# Reading the interface between a minibinder and adenosylmethionine decarboxylase

The surface covered by the binder was a sheet of β-strands on adenosylmethionine decarboxylase from Pseudomonadota, where aliphatic and aromatic side chains lay among histidines and charged groups. The 63-residue minibinder met it with four strands and a loop.

Target sequence: MDGLHLCAEWHDCAATALLRDRDTLREAGVRAAREAGLSVVGEVFHAFPEPGGVTGVVLLAESHLALHTWPELAAVTLDVYVCNRSGDHSRQARQVLATLRAMLSPARVEEREIMRGALGRPPAVPPASPA

Starting binder: SKIYVYLKIEYPDGEPEVIGISPDFFSDAPKDIDDFPEDAIVVEKTFEDENGNIFTLIIVEED

Co-folded model of the target and the binder:
Amino acid sequence: MDGLHLCAEWHDCAATALLRDRDTLREAGVRAAREAGLSVVGEVFHAFPEPGGVTGVVLLAESHLALHTWPELAAVTLDVYVCNRSGDHSRQARQVLATLRAMLSPARVEEREIMRGALGRPPAVPPASPA
Amino acid sequence: SKIYVYLKIEYPDGEPEVIGISPDFFSDAPKDIDDFPEDAIVVEKTFEDENGNIFTLIIVEED
């Protein structure tokens, strides 16, 4: 099954208070996915006590958005995986990433795109195996 | 602390699967969820779809 995996490291994020704000990050992640036209199945977001980072996942139909914030480093790591079995969702995945990047305002960005369809790909939320 | 995220999928007529879904970019290798003690799970949340599949999102923290 072909898919797109977007991986991001965002550094020196200007939105430093947001990096500790579980509820705003949850709302932003869900809204970014819905506005891009992706279907939200569920979500879980957890705020850690000191140093105060947030880890969250928005589970999408055969896809996911995951993020970790590191307020002590002013950094965010983000992972968007979409499966293109039922249609082309790569544009929507890139839109989600761009929306969240604009909100978090990193000064330094490292992003990678990984096309899936062969052995050796990182783990992701797979579709059910074909019979 | 290192943070790991897993998705558990329970099918109505199949064996469950557990999948790592967010590798830590500051970590070099995925870990099997069974390698953690139960008290390392900081949150889990369960959803059901219209086909009877049950999804559980699990966040683990390792000191």
């Amino acid at each position: 099954m072909d898919g797109l995996h977007l991986c991001a490291e965002w550094h020196d994020c200007a939105a430093t208070a947001l990096l500790r704000d579980r509820d705003t990050l949850r709302e932003a992640g869900v809204r970014a996915a819905r506005e891009a036209g992706l279907s939200v199945v569920g979500e879980v977001f957890h705020a850690f006590p000191e140093p105060g980072g947030v880890t969250g996942v928005v589970l999408l139909a055969e896809s996911h958005l995951a993020l970790h914030t590191w307020p002590e480093l002013a950094a965010v790591t983000l992972d968007v995986y979409v499966c293109n079995r039922s249609g082309d969702h790569s544009r929507q995945a890139r839109q989600v990433l761009a929306t969240l990047r604009a909100m978090l305002s990193p000064a330094r960005v490292e992003e990678r795109e990984i096309m899936r369809g062969a052995l050796g790909r990182p783990p992701a939320v797979p579709p059910a195996s074909p019979a | 602390s290192k943070i790991y995220v897993y998705l558990k999928i329970e099918y109505p007529d199949g064996e469950p699967e557990v999948i790592g879904i967010s590798p830590d970019f500051f970590s070099d290798a995925p870990k099997d969820i069974d390698d953690f003690p139960e008290d390392a799970i900081v949150v889990e949340k369960t959803f059901e779809d219209e086909n009877g599949n049950i999804f559980t999102l699990i966040i683990v923290e390792e000191d």

Every structure and effect on binding described here came from computational prediction rather than a laboratory test. Each step mutated the parent sequence, the best binder so far, and its mutations were carried forward only if predicted binding improved.

## The strands and loop facing the sheet

In step 1, predicted binding strength for the V5N+V42S variant seemed far lower than for the parent sequence. Binder V5 had rested on target V57, and binder V42 on target H46 and F48. The variant could not be placed reliably, perhaps because polar groups suited these patches poorly.

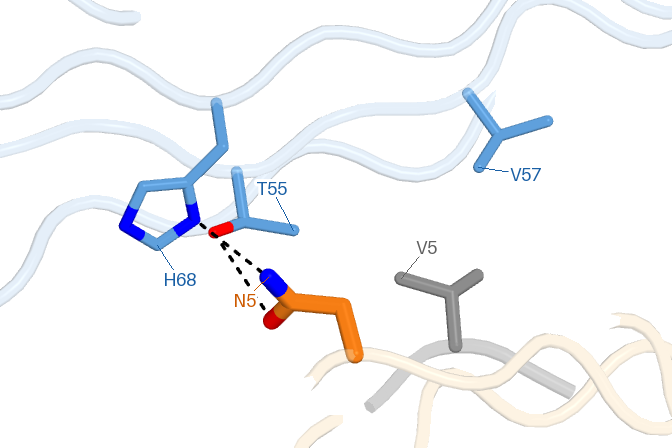
V5N near target T55, V57 and H68, with the old side chain gray, the new one orange and target residues blue. Only one of the repeated predictions is pictured each time, with dashes for its possible hydrogen bonds; the text counts only contacts that most of the models share.

Modelled binding after L7F+K45H, step 2, was much weaker. Binder L7 had touched target L59, while binder K45 had formed a salt bridge with target E43. No dependable pose emerged to separate the effect of added bulk from that of lost charge.

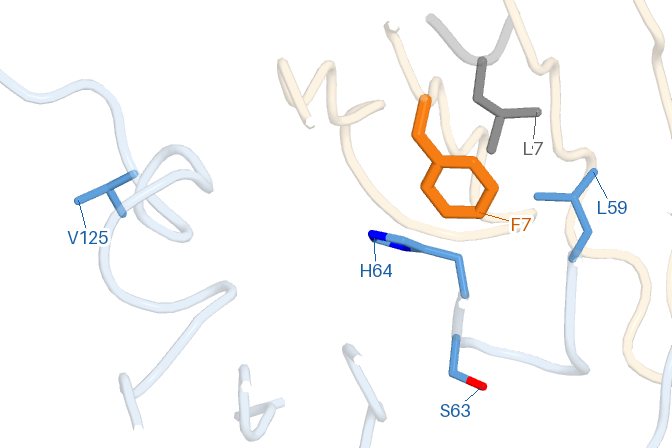
L7F beside target L59, S63 and H64.

With K2I+F25D+F26P+D32S in step 3, predicted binding suffered greatly. Of the binder residues changed, only F25 and F26 had held steady contacts, with target E9, T77 and W70. Removing their rings may have cost an anchor in this parent, though the variant's placement was uncertain.

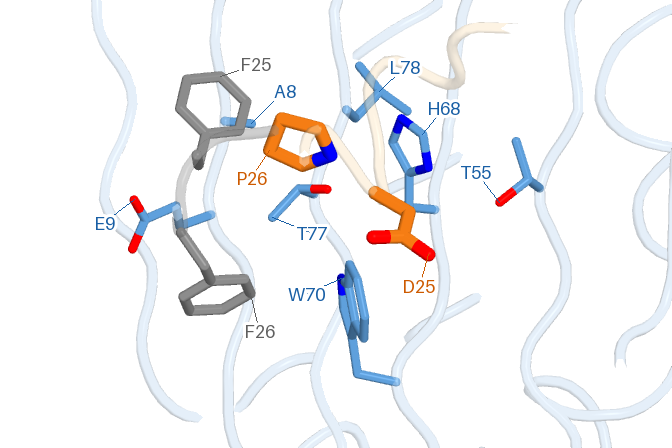
F25D and F26P laid onto the earlier pose, near target E9, W70 and T77.

The prediction for step 4 was that F25V+L57Y weakened binding sharply. Binder F25 had met target E9 and T77, and binder L57 had nestled against target E43, V44 and V57. Tyrosine may have crowded the latter site, but no reliable pose confirmed this.

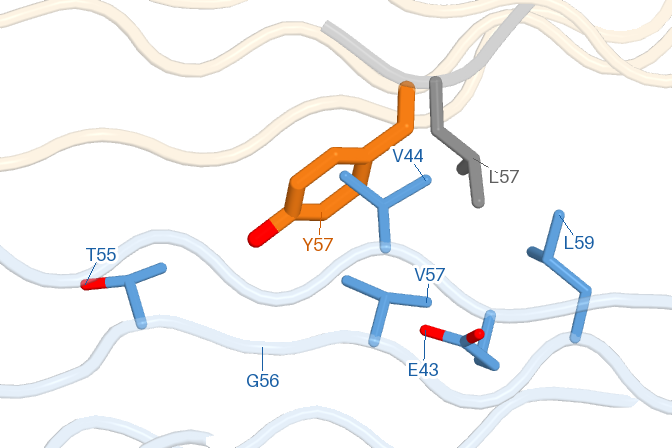
L57Y among target E43, V44, V57 and L59.

Step 5, I21D+K45A, was worth a look because it severely impaired computed binding. Binder I21 had lain against target V57 and H64, where burying a carboxylate could be costly, and alanine could not keep the salt bridge to target E43. The complex had no well-defined arrangement.

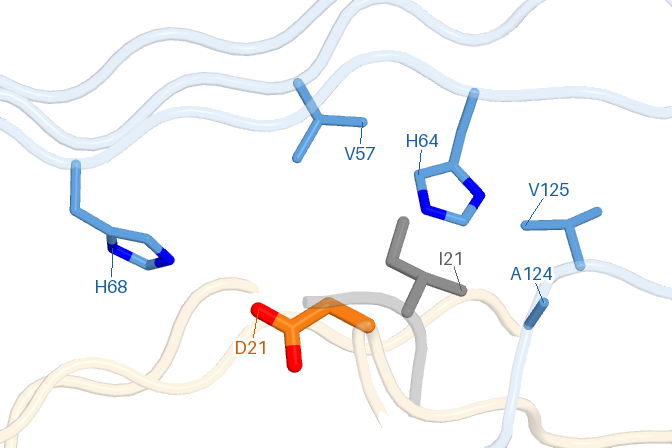
I21D laid onto the earlier pose, near target V57 and H64.

In step 6, predicted binding strength for D24T+F47H seemed lower than for the parent sequence. Binder F47 had covered target G42 and E43, whereas histidine only grazed target E43 and V44, and binder T24 scarcely reached target T77. The pose shifted and binder V43 left target V44, suggesting a looser hold on that strand.

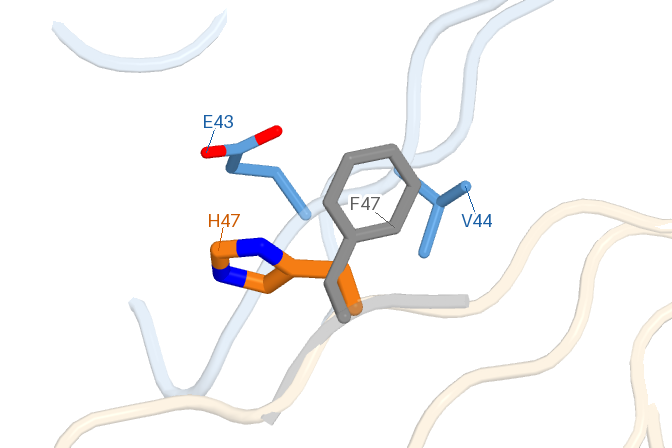
F47H beside target E43 and V44, with the old binder laid onto the new pose.

Binding after K45I+E61L, step 7, was predicted to be much weaker. Binder K45 had paired with target E43, and binder E61 had leaned on target F48. Hydrophobic replacements apparently offered no adequate substitute, although the variant's contacts could not be determined.

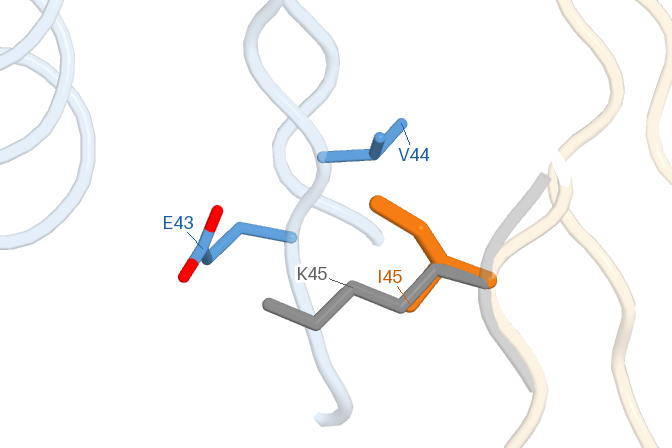
K45I laid onto the earlier pose, beside target E43 and V44.

As for V5A+D24E+K45E+E61D in step 8, modelled binding suffered. In a shifted pose, the shorter binder A5 and D61 lost target V57 and F48, respectively, while binder E24 stayed free. Binder E45 hydrogen-bonded to target H46, possibly repelled by the position's former partner, target E43.

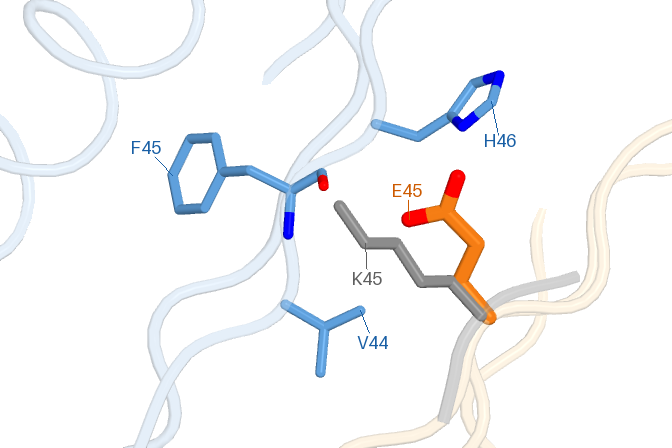
K45E near target V44, F45 and H46, with the old binder laid onto the new pose.

Step 9, I21V+E61L, was expected to weaken binding. It shortened a side chain that had touched target V57 and H64, and again put leucine where glutamate had met target F48. Without a trustworthy pose, the cause remained open.

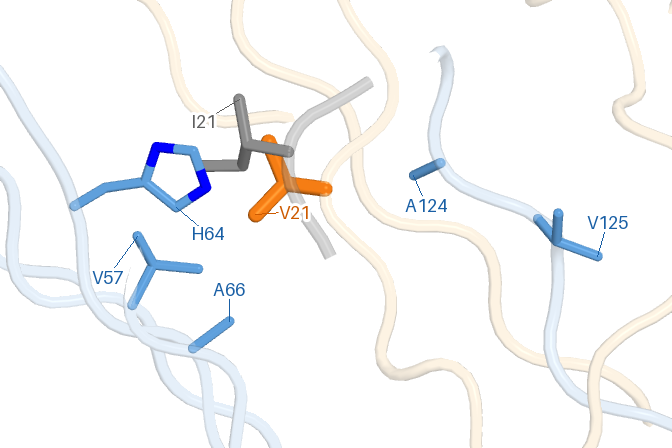
I21V near target V57, H64 and A66.

## The loop after the second strand and its surroundings

Step 10, I19E+P23L, deserved attention because it improved predicted binding. Binder P23 had only brushed target D79. In a shifted pose, leucine settled against target A66, L67, H68 and L78, and its backbone hydrogen-bonded to target T77. Leucine offers both greater reach and the backbone NH that proline lacks. Binder position 19 also traded target A124 for a hydrogen bond to target H5, so either mutation could have helped. Both entered the parent sequence, although the salt bridge to target E43 was lost.

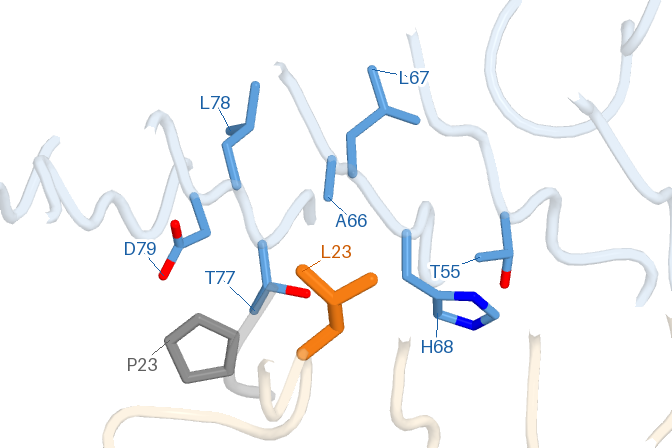
P23L among target A66, L67, H68 and T77, with the old binder laid onto the new pose.

In step 11, computed binding strength for F25D+F26P seemed lower than for this new parent. Binder F25 had spread over a patch including target E9, H11, W70 and L73, and aspartate replaced that packing with a like charge near target E9. Binder P26 retained target C7 but lost the ring's other partners, including target R112. Lost packing and repulsion probably both mattered.

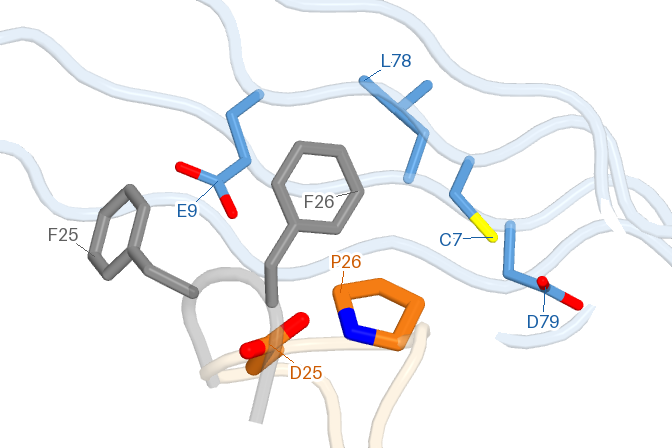
F25D and F26P near target C7 and E9, with the old binder laid onto the new pose.

Predicted binding after D24N+L57V, step 12, was stronger. Binder position 24 still only skimmed target W70 and T77. Binder V57 gave up target E43 but kept target V44, V57 and L59, while binder F47 gained target V44 and L59. The compact, strand-favoring valine may have let the sheets fit better, though it was never tested alone. Both mutations were kept.

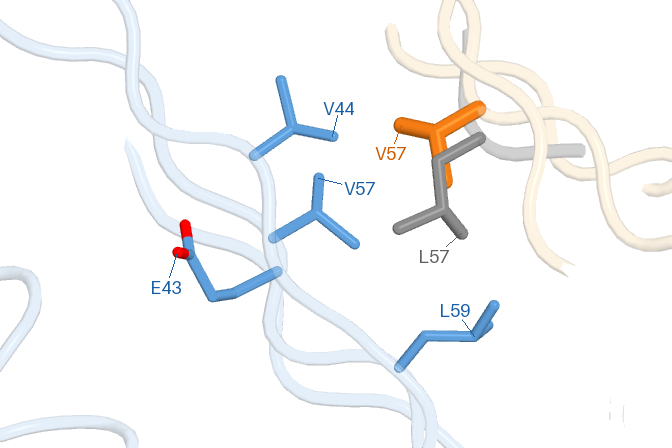
Binder L57V facing target E43, V44, V57 and L59.

With E17L+K31Y+I59N+E61P in step 13, modelled binding suffered heavily. Binder positions 17 and 31 made no lasting contact before or after. Binder N59 lost target T55, binder P61 lost target F48, and binder I3 lost packing as the pose moved. A polar residue and a proline may have unsettled the fourth strand.

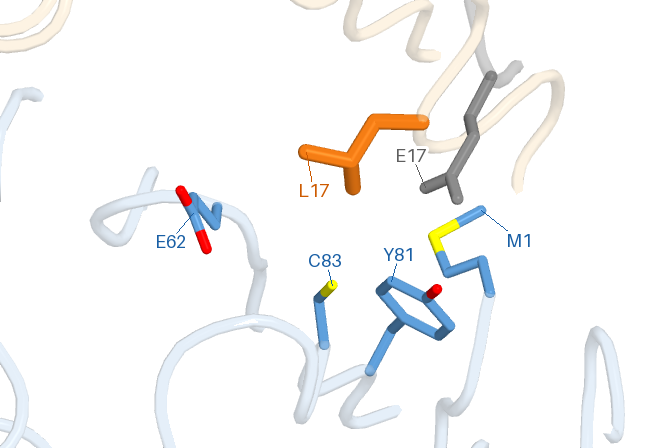
E17L with target M1, E62, Y81 and C83, the old binder laid onto the new pose.

The prediction for step 14 was that K2Y+F25D+F26P+F55H strengthened binding. Binder K2 had lacked a steady partner, but tyrosine lay against target A128 and P130 and hydrogen-bonded to the backbone of target S129. Binder H55 kept target L59 and lost target V41.

The loop gave up its aromatic packing, and binder D25 again sat near target E9. In this shifted pose, however, binder P26 met target C7, T77 and L78 and made a backbone hydrogen bond to target R116, while binder S27 engaged target R112. The same loop pair had lowered predicted binding in step 11, so the accompanying mutations or the changed parent presumably made the difference. All four were carried forward.

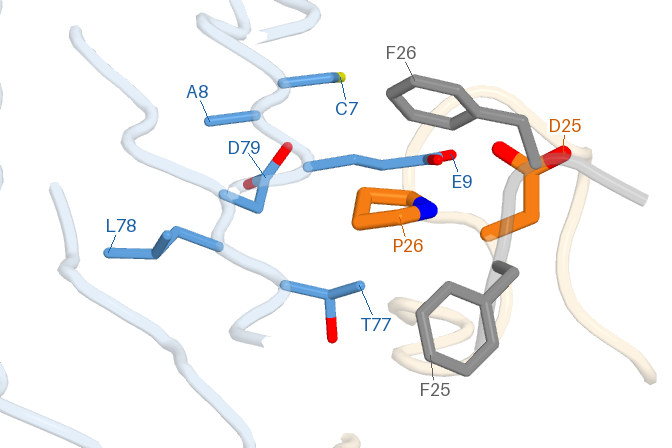
F25D and F26P near target C7, E9, T77 and L78, with the old binder laid onto the new pose.

## The first strand and the rim of the interface

In step 15, predicted binding strength for I3V+P37S seemed about level with the parent sequence, which was retained. Binder position 3 kept target H68 and exchanged target F48 for T55, perhaps an even trade. Binder position 37 had no steady contact in either form.

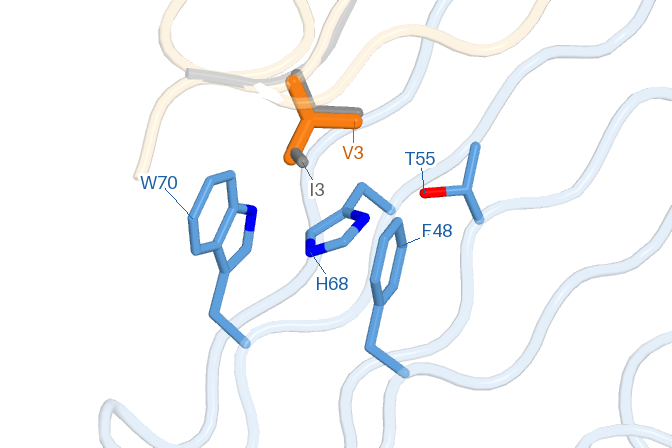
I3V among target F48, T55, H68 and W70.

Computed binding after V5F+L7Q+P26N+D32L, step 16, was far weaker. Binder F5 reached beyond target V57 to H64 and A66, but binder Q7 only grazed target H64, where leucine had rested. The pose shifted, binder N26 lost proline's contacts, and binder S27 left target R112, while binder position 32 stayed free. The loop's release plausibly outweighed any added packing.

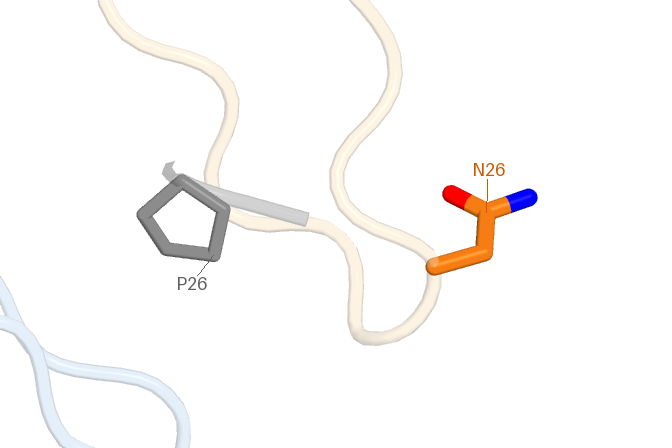
P26N, with the old binder laid onto the new pose and no target residue close enough to draw.

As for L23A+N51Y in step 17, predicted binding suffered. Binder A23 kept target H68 and the backbone bond to target T77, but no longer reached target A66 or L67. Since binder position 51 held no steady contact either way, losing leucine's bulk was the likelier cause.

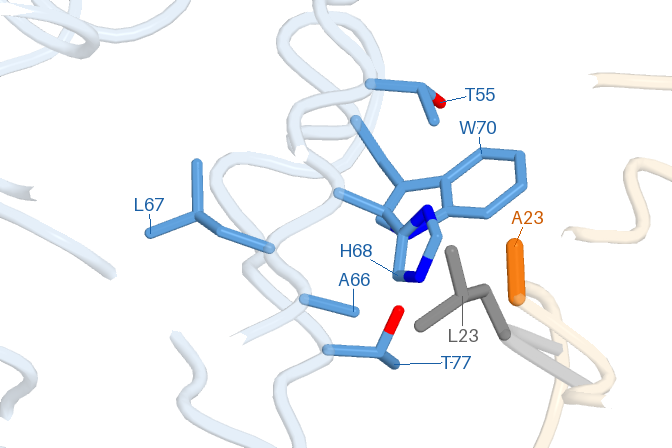
L23A beside target A66, L67, H68 and T77.

Step 18, S27Q+E61V, was expected to leave binding roughly unchanged. Binder Q27 preserved the hydrogen bond to target R112 and added target I114 and R116. Binder V61 still touched target F48, though binder I3 no longer did. The changes may have balanced out, and neither mutation was kept.

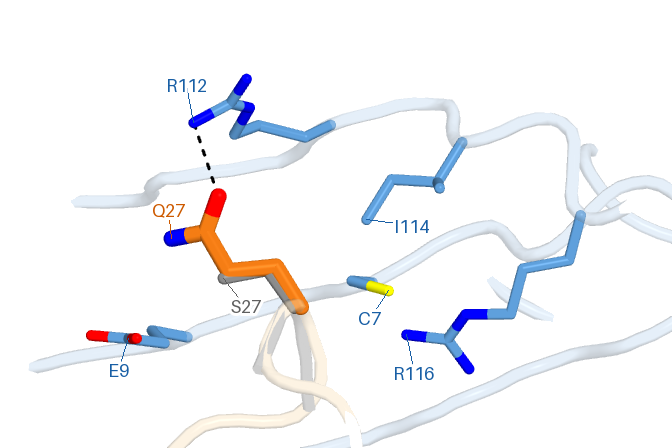
S27Q near target R112, I114 and R116.

Step 19, L7A+N24E+S27A+F47W, merited a look because it greatly impaired modelled binding. Binder A7 lost target H64, and binder A27 lost target R112. Binder W47 hydrogen-bonded to the backbone of target V41 but gave up target E43 and V44, while binder E24 settled against target W70. In the shifted pose, the losses apparently dominated.

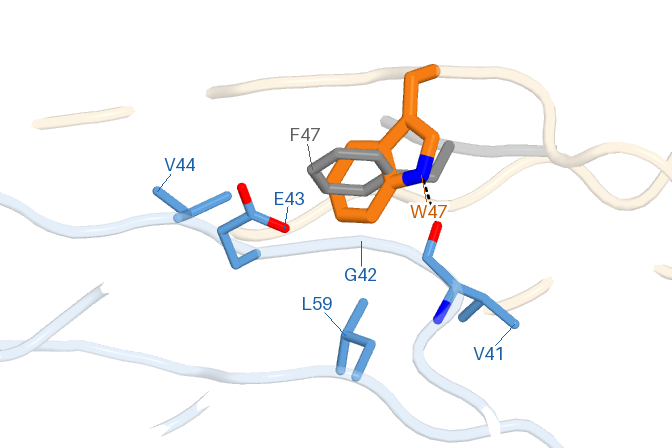
F47W beside target V41, G42, E43, V44 and L59.

## The interface as a whole

The best design came from step 14 and was predicted to bind far better than the start, with a confidently modelled interface. It carried K2Y+I19E+P23L+D24N+F25D+F26P+F55H+L57V.

Final binder: SYIYVYLKIEYPDGEPEVEGISLNDPSDAPKDIDDFPEDAIVVEKTFEDENGNIHTVIIVEED

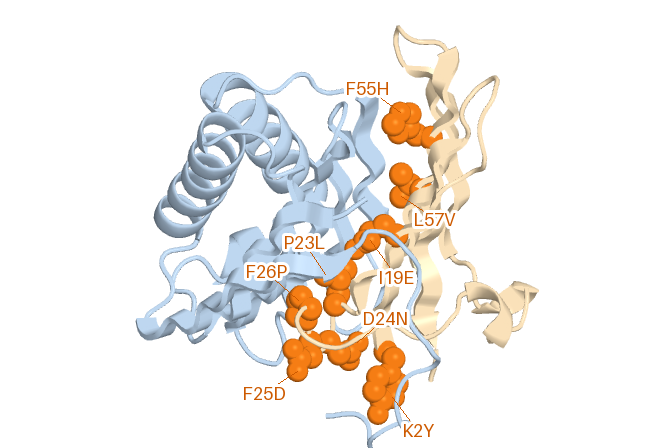
The final complex, with the target pale blue, the binder pale orange and side chains that differ from the start as orange spheres.

The predictions favored a binder face of modest aliphatic side chains at positions 3, 5, 7, 21, 42, 57 and 59, covering the region of target V44, F48, T55, V57 and H64, with binder F47 beside target G42 and E43. They also favored leucine at binder position 23, reaching target A66 through H68. Around this core, the preferred binder had Y2 against target A128 through P130, E19 bonded to target H5, P26 against target C7, and a hydrogen-bonding side chain at position 27 for target R112.

The predictions generally disfavored variants that put polar groups into the aliphatic face, enlarged its residues to aromatics, or trimmed binder L23. Because mutations always came in groups, these preferences remained inferences, and the choice at binder positions 25 and 26 depended on the rest of the sequence.